# Variants of a minibinder against a Glycomyces VapC toxin

The target was a type II toxin-antitoxin system VapC family toxin from Glycomyces.

Target sequence: MTDGLELSALGLLDTCTVIDFSEIDRAHLPKISAVCTITMAELEAGPHAARDDTAEEVRRRQRLQWAQVSFPDPLPFDRQAAATYGSAHLLYLSAGRKPRKFFADLLIASVAIANQLPLYTRNAKDFEPLRSMLDIREV

Starting binder sequence: SEKDMTMAEVLEARIRNSHRLTIPVIRYLIAAAKHNPLVTGQLTEDERRRLIAQLEEALRRAQ

A model of the two together, with the target as the first chain:
């Protein structure tokens, strides 16, 4: 009765999943989508990274505005997430990956692990070393 | 199944198990019930007020 309910009701989206949100079948997303402050930081940087392409800059600014309205109190990267990061970093090293190339992913995953949330991503392979600590759901 | 649940039923289930929630998650759910159109659009005003009050109580107990 309660087993599937707790796990799929709320999930943390990675940044790529937020960017593609309108293209993803709602049946594949959690009932309540959460984001963290790391994703919001990446979205804040987006328009500036596209400043030399006016059409893309506008699209990214519109996406940022939509995300700010939809997710006004994102989950913080707090002390518990920071404590989790060390284990996540070690798991990437053990898998032969360079943690610095996945830094934002590792920060986001650390928030998910610290808050006991499944992580929803377009790229489950990028998070594969974390399966022992994290419920990864590809969308 | 979870795909058949209303938003109110989903939030009620999380409140019943609020001892398993971290403080950041409880705060996130409060903000979502207040301000997230993807959540507020699926609740009646009476449901929204009741669920926010219950989540705020869960937050007080967790602090």

All structures and outcomes were computed predictions, with nothing measured in a laboratory.

## Trial 1: V25->R and V39->I

Together, V25->R and V39->I were predicted to be highly unfavorable for binding. Binder V25 had rested against target N115 and L117, and binder V39 against target I32. The variant could not be placed reliably. A long, charged arginine may have fitted poorly in the valine's site, though neither change was tested alone. The starting design was kept.

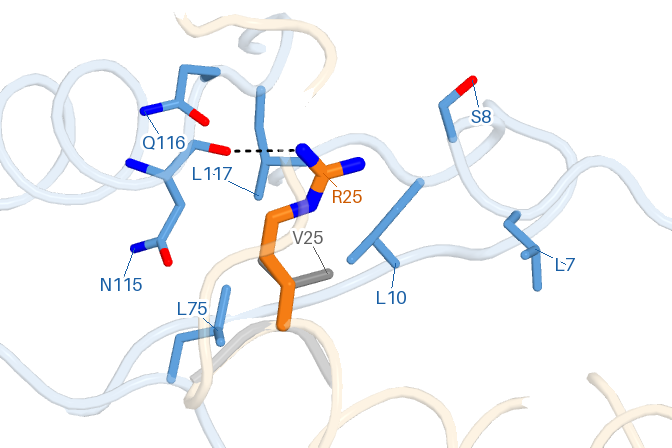
Binder V25->R near target N115 and L117, with the old side chain gray, the new one orange and target residues blue. Throughout, dashed lines are the polar contacts of just the one model drawn; a bond that most other predictions lack is treated as absent in the text.

## Trial 2: E2->W and N36->S

Applying E2->W and N36->S yielded a much tighter predicted binder. Binder E2 had only grazed target L5 and S8, whereas tryptophan lay against L5. Binder S36 kept the asparagine's hydrogen bond to the target S70 backbone, and binder L38 gained contact with S70, perhaps because the shorter serine allowed a closer approach. Some packing against target A9, L10 and I32 was lost. Both changes were carried forward.

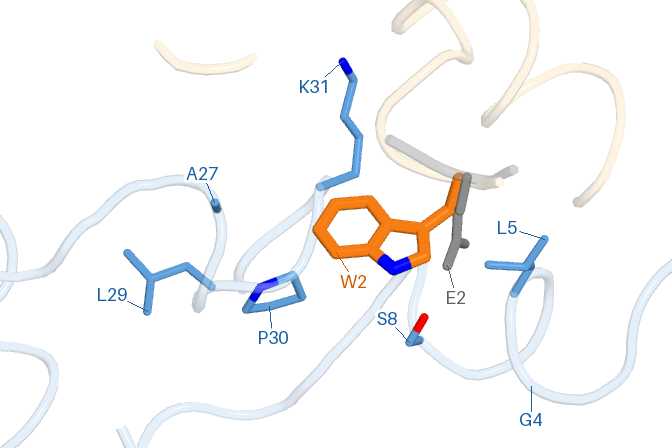
Binder E2->W near target L5, S8, P30 and K31.

## Trial 3: M7->N and P37->W

Predicted affinity was severely compromised by M7->N and P37->W. Binder M7 had packed against target K31 and I32, which the shorter, polar asparagine scarcely reached. Binder W37 kept the proline's contact with target V69 and added a backbone hydrogen bond to it. Lost nonpolar packing was a plausible cause, although replacing the proline may also have mattered.

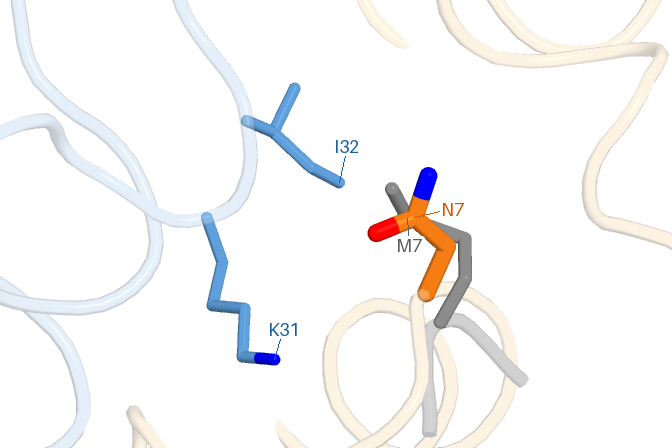
Binder M7->N beside target K31 and I32.

## Trial 4: S1->L and W2->V

Modelled with the target, the S1->L and W2->V variant seemed to bind about as well as the best design so far. Binder position 1 made no lasting contact in either form, and V2 lost the tryptophan's contact with target L5. Packing against target A9 and L10 returned elsewhere. The tryptophan thus appeared dispensable, but neither change was adopted.

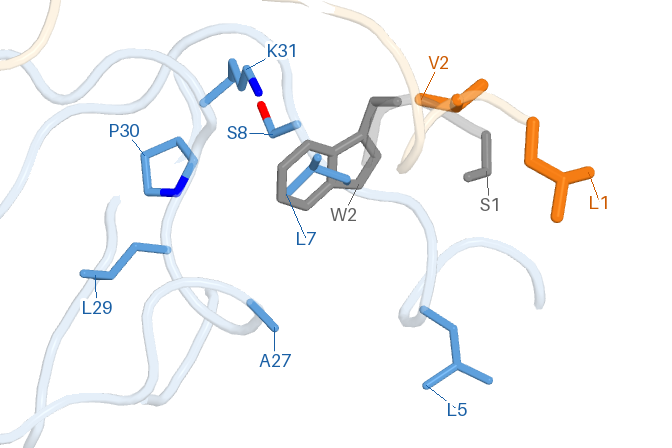
Binder S1->L and W2->V near target L5, S8 and P30.

## Trial 5: S36->L and Q42->Y

S36->L with Q42->Y lost by a wide margin in predicted binding. Binder L36 touched target S70 and P72, but its side chain could not donate the serine's hydrogen bond. Binder Q42 had brushed target K31, while Y42 found no steady partner. The backbone bond from binder M5 to target K31 also disappeared, so lost hydrogen bonding may have outweighed the new packing.

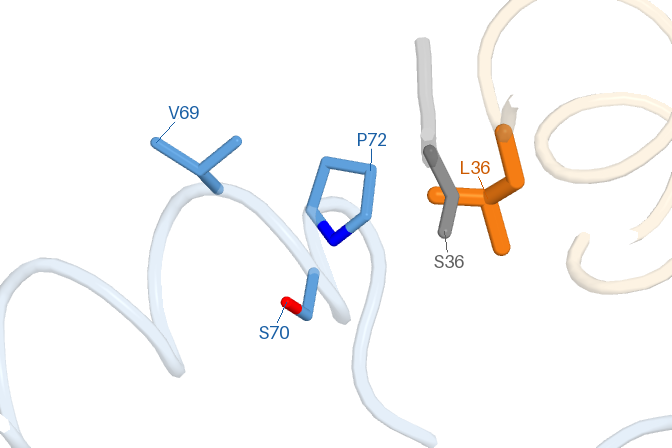
Binder S36->L beside target V69, S70 and P72.

## Trial 6: L11->V and Y28->F

L11->V and Y28->F were computed to be unfavorable for binding. Lacking the tyrosine hydroxyl, binder F28 lost the hydrogen bond to the target S33 backbone. It met target I32, A34 and L75, but no longer D73 or P74. The smaller binder V11 also largely withdrew from target I32, so either change could have contributed.

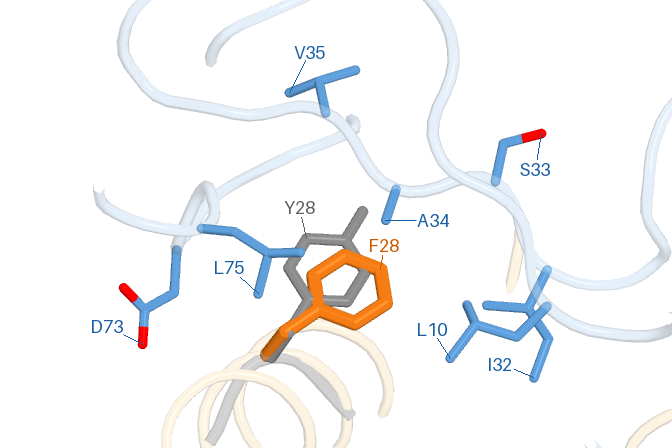
Binder Y28->F among target I32, S33, A34 and L75.

## Trial 7: M5->E and A31->R

Introducing M5->E and A31->R gave a looser predicted binder. Binder position 5 kept its backbone hydrogen bond to target K31, and position 31 still lay against target D73. Despite the complementary charges, neither formed a salt bridge. The contacts did not explain the decline.

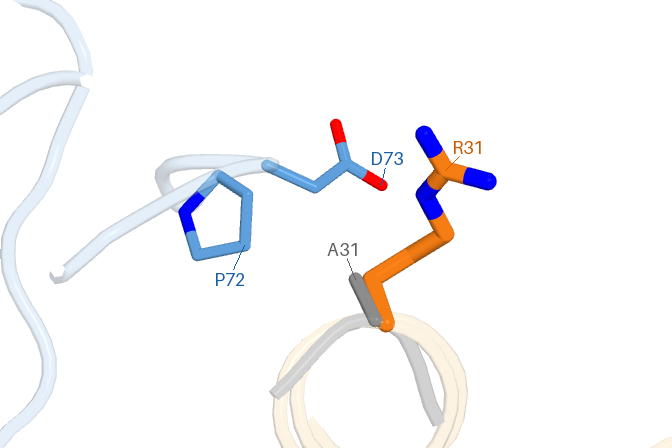
Binder A31->R beside target P72 and D73.

## Trial 8: R20->K and S36->N

Expected affinity was reduced by R20->K and S36->N. Binder K20 lost the arginine's salt bridge to target E6 and only skimmed target Q116. Binder N36 still bonded to the target S70 backbone, but binder L38 lost contact with S70. This reversed a gain from trial 2, suggesting that serine helped seat the nearby leucine.

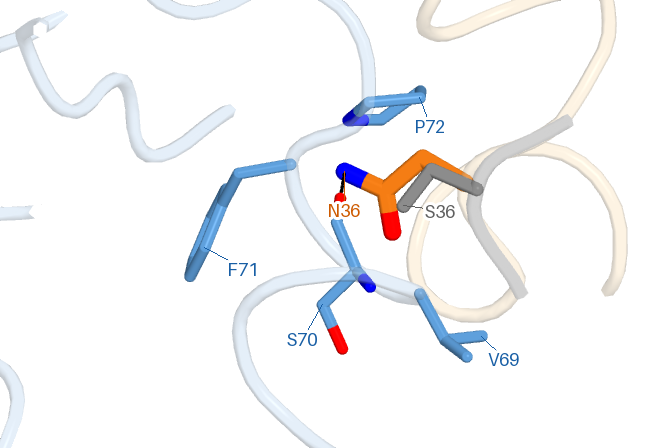
Binder S36->N near target S70, F71 and P72.

## Trial 9: Y28->K and L29->I

The modelled Y28->K and L29->I variant appeared to be a far weaker binder. Binder Y28 had spanned target S33, A34 and D73 through L75, while binder L29 met target I32. No dependable complex emerged, leaving the new contacts unknown. A flexible, charged lysine was probably a poor substitute for the broad aromatic ring.

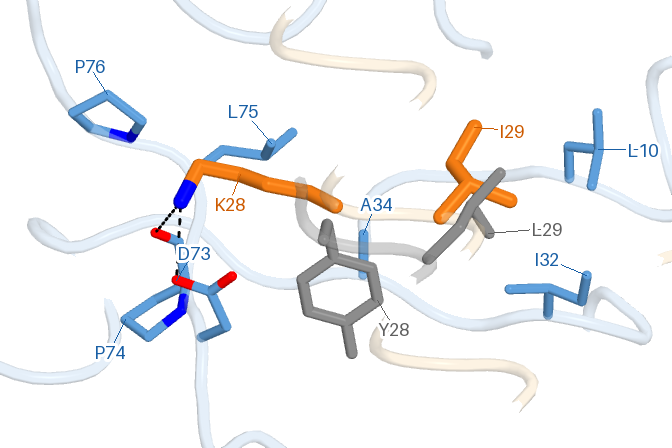
Binder Y28->K and L29->I near target I32, A34, D73 and L75.

## Trial 10: R20->N and Y28->I

R20->N with Y28->I came out behind the best design so far in predicted binding. Binder N20 gave up the salt bridge to target E6. Binder I28 still touched target D73, P74 and L75 but lost S33 and A34, including the hydrogen bond. Isoleucine apparently supplied nonpolar surface without the tyrosine's reach.

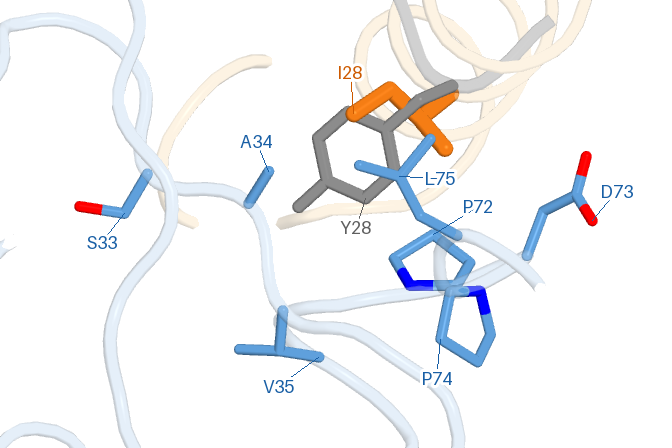
Binder Y28->I among target S33, A34, P74 and L75.

## Trial 11: M7->Q and L38->F

M7->Q and L38->F were strongly unfavorable for predicted binding. Binder Q7 traded packing against target K31 and I32 for a hydrogen bond to the K31 backbone. Binder F38 retained the leucine's contacts with target F21, S70 and F71 and added W66. As in trial 3, a polar residue at binder position 7 may have been costly, though the larger ring could also have fitted poorly.

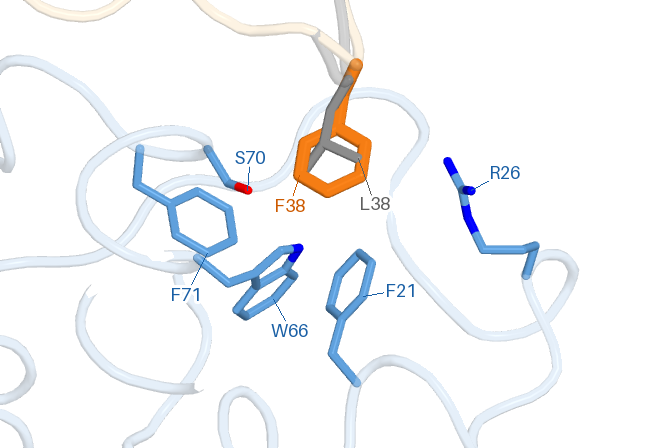
Binder L38->F among target F21, W66, S70 and F71.

## Trial 12: R20->K and A31->S

Applying R20->K and A31->S yielded a binder predicted to be roughly equivalent to the best design so far. Binder S31 touched target D73 as alanine had, and binder K20 again lost the salt bridge to target E6. Unless the serine compensated, that bridge mattered little, which pointed to S36->N as the likelier liability in trial 8. Neither change was kept.

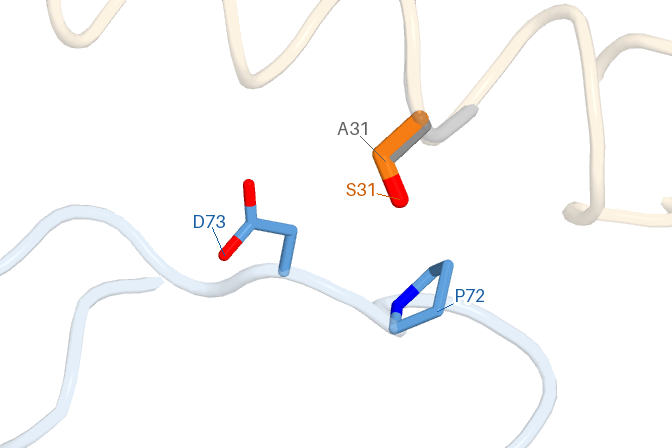
Binder A31->S beside target P72 and D73.

## Trial 13: M5->W and T22->L

Computed affinity fell sharply with M5->W and T22->L. Binder W5 preserved the backbone bond to target K31 and reached target T2. Binder L22 stayed against target N115 but lacked the threonine's hydrogen bond to it, and binder V25 lost target L117. The threonine hydroxyl may have helped position the following helix, although its effect was not isolated.

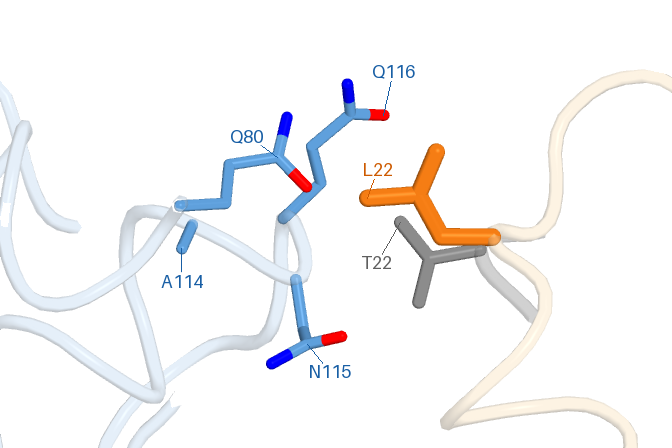
Binder T22->L near target A114, N115 and Q116.

## Trial 14: L38->P and Q42->A

In the modelled complex, the L38->P and Q42->A variant seemed a weaker binder. Binder P38 no longer engaged target F21, S70 and F71, and binder A42 lost a marginal contact with target K31. Proline probably lacked the reach to cover the two aromatic residues and may have disturbed its own helix.

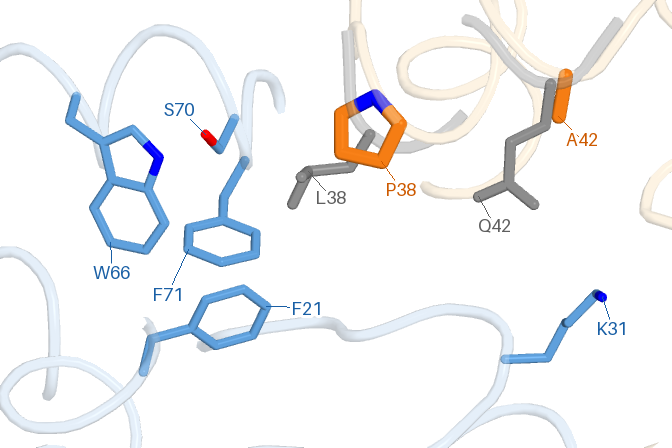
Binder L38->P and Q42->A near target F21, K31, S70 and F71.

## Trial 15: Y28->H and A31->I

Y28->H with A31->I was a losing combination for predicted binding. Binder H28 kept contact with target A34 and L75 but hydrogen-bonded to the backbone of target D73 instead of S33. Binder I31 touched target P72 as well as D73, while binder H35 lost P72. The new bonding apparently did not offset the smaller ring or the added bulk nearby.

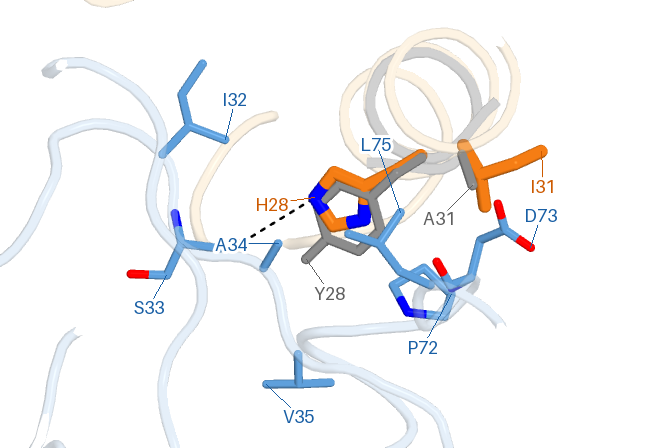
Binder Y28->H and A31->I near target S33, P72, D73 and L75.

## Trial 16: Y28->E and A31->Q

Y28->E and A31->Q were predicted to be very unfavorable for binding. The variant's placement was too uncertain to assign contacts. Binder Y28 and A31 had both adjoined target D73, so glutamate may have introduced charge repulsion while removing the ring's packing against target A34, P74 and L75.

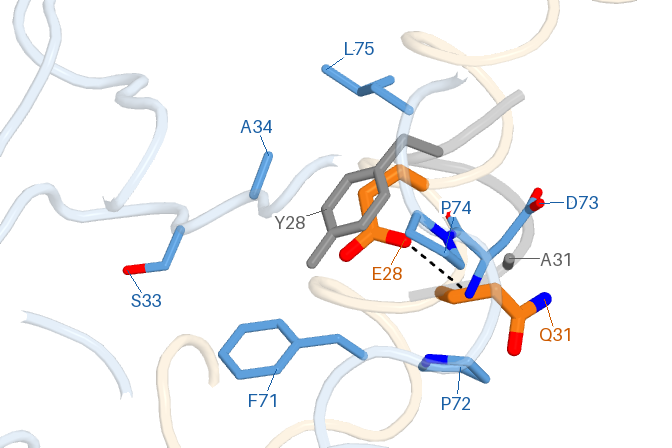
Binder Y28->E and A31->Q near target A34, D73, P74 and L75.

## Trial 17: T6->E and L29->R

Introducing T6->E and L29->R produced a much looser predicted binder. Binder E6 lost the threonine's faint contact with target K31. Binder R29 left target I32 for L10 and hydrogen-bonded to target S8 and the G4 backbone. The binder shifted, separating its M5 from target K31 and its M7 from K31 and I32. Accommodating a charge at this nonpolar site may have forced the move.

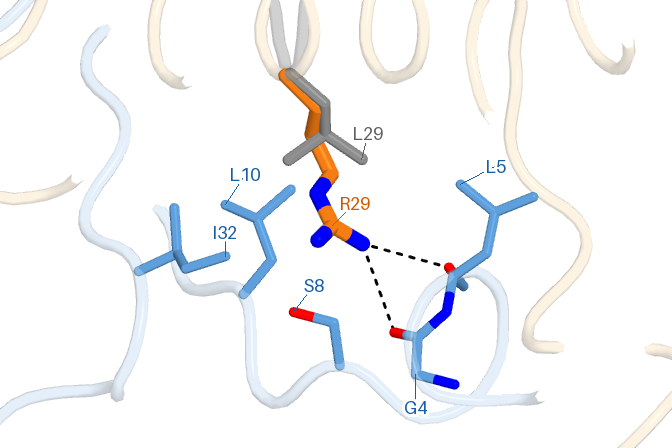
Binder L29->R near target G4, S8, L10 and I32.

## Trial 18: R14->I and I52->V

Predicted affinity was improved by R14->I and I52->V. Binder R14 had only skirted target E6, L7 and L10, whereas isoleucine settled against L7. Binder M5 and A13 gained target E6, and binder N17 gained target L7, although binder A31 lost target D73. Binder position 52 had no stable target contact in either form, making the nonpolar match at position 14 the likelier cause. Both changes were carried forward.

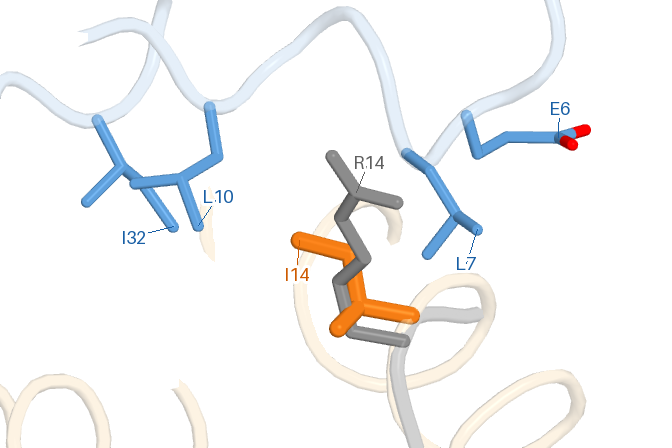
Binder R14->I near target E6, L7 and L10.

## The design with E2->W, R14->I, N36->S and I52->V

The best design overall combined the changes from trials 2 and 18. It ranked far above the start in predicted binding, and its interface was modelled with confidence.

Final binder sequence: SWKDMTMAEVLEAIIRNSHRLTIPVIRYLIAAAKHSPLVTGQLTEDERRRLVAQLEEALRRAQ

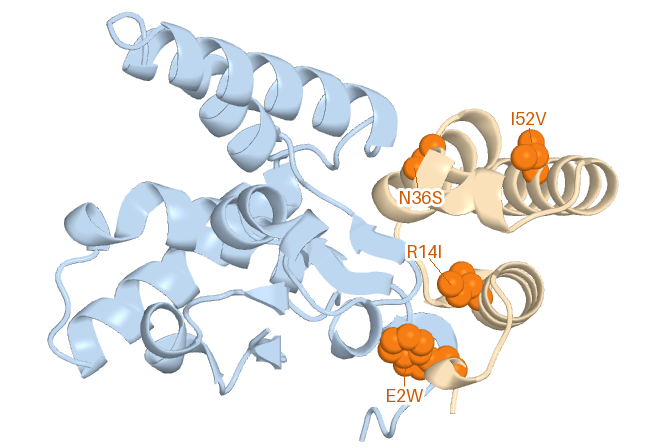
The final complex, with the target pale blue, the binder pale orange and side chains that differ from the start as orange spheres.

## What the predictions favored

Because changes came in pairs, preferences at single positions remained inferences. The predictions favored tyrosine at binder position 28, with its ring against target A34 and D73 through L75 and its hydroxyl bonded to the S33 backbone. Every variant replacing it fared worse, and those with a charge there fared far worse.

Nonpolar side chains were favored around it: binder M7, L11 and L29 at target I32, binder I14 at target L7, binder V25 at target L117, and binder L38 at target F21 and F71. Small hydroxyl residues suited the binder's loops, with T22 bonding to target N115 and S36 to the target S70 backbone. Binder positions 1, 2 and 20 appeared more tolerant, and position 31 accepted serine as well as alanine.

The predictions argued against polar residues at binder position 7, charges at 25, 28 or 29, leucine at 22 or 36, and proline at 38. New contacts seldom appeared to compensate for disturbing these sites.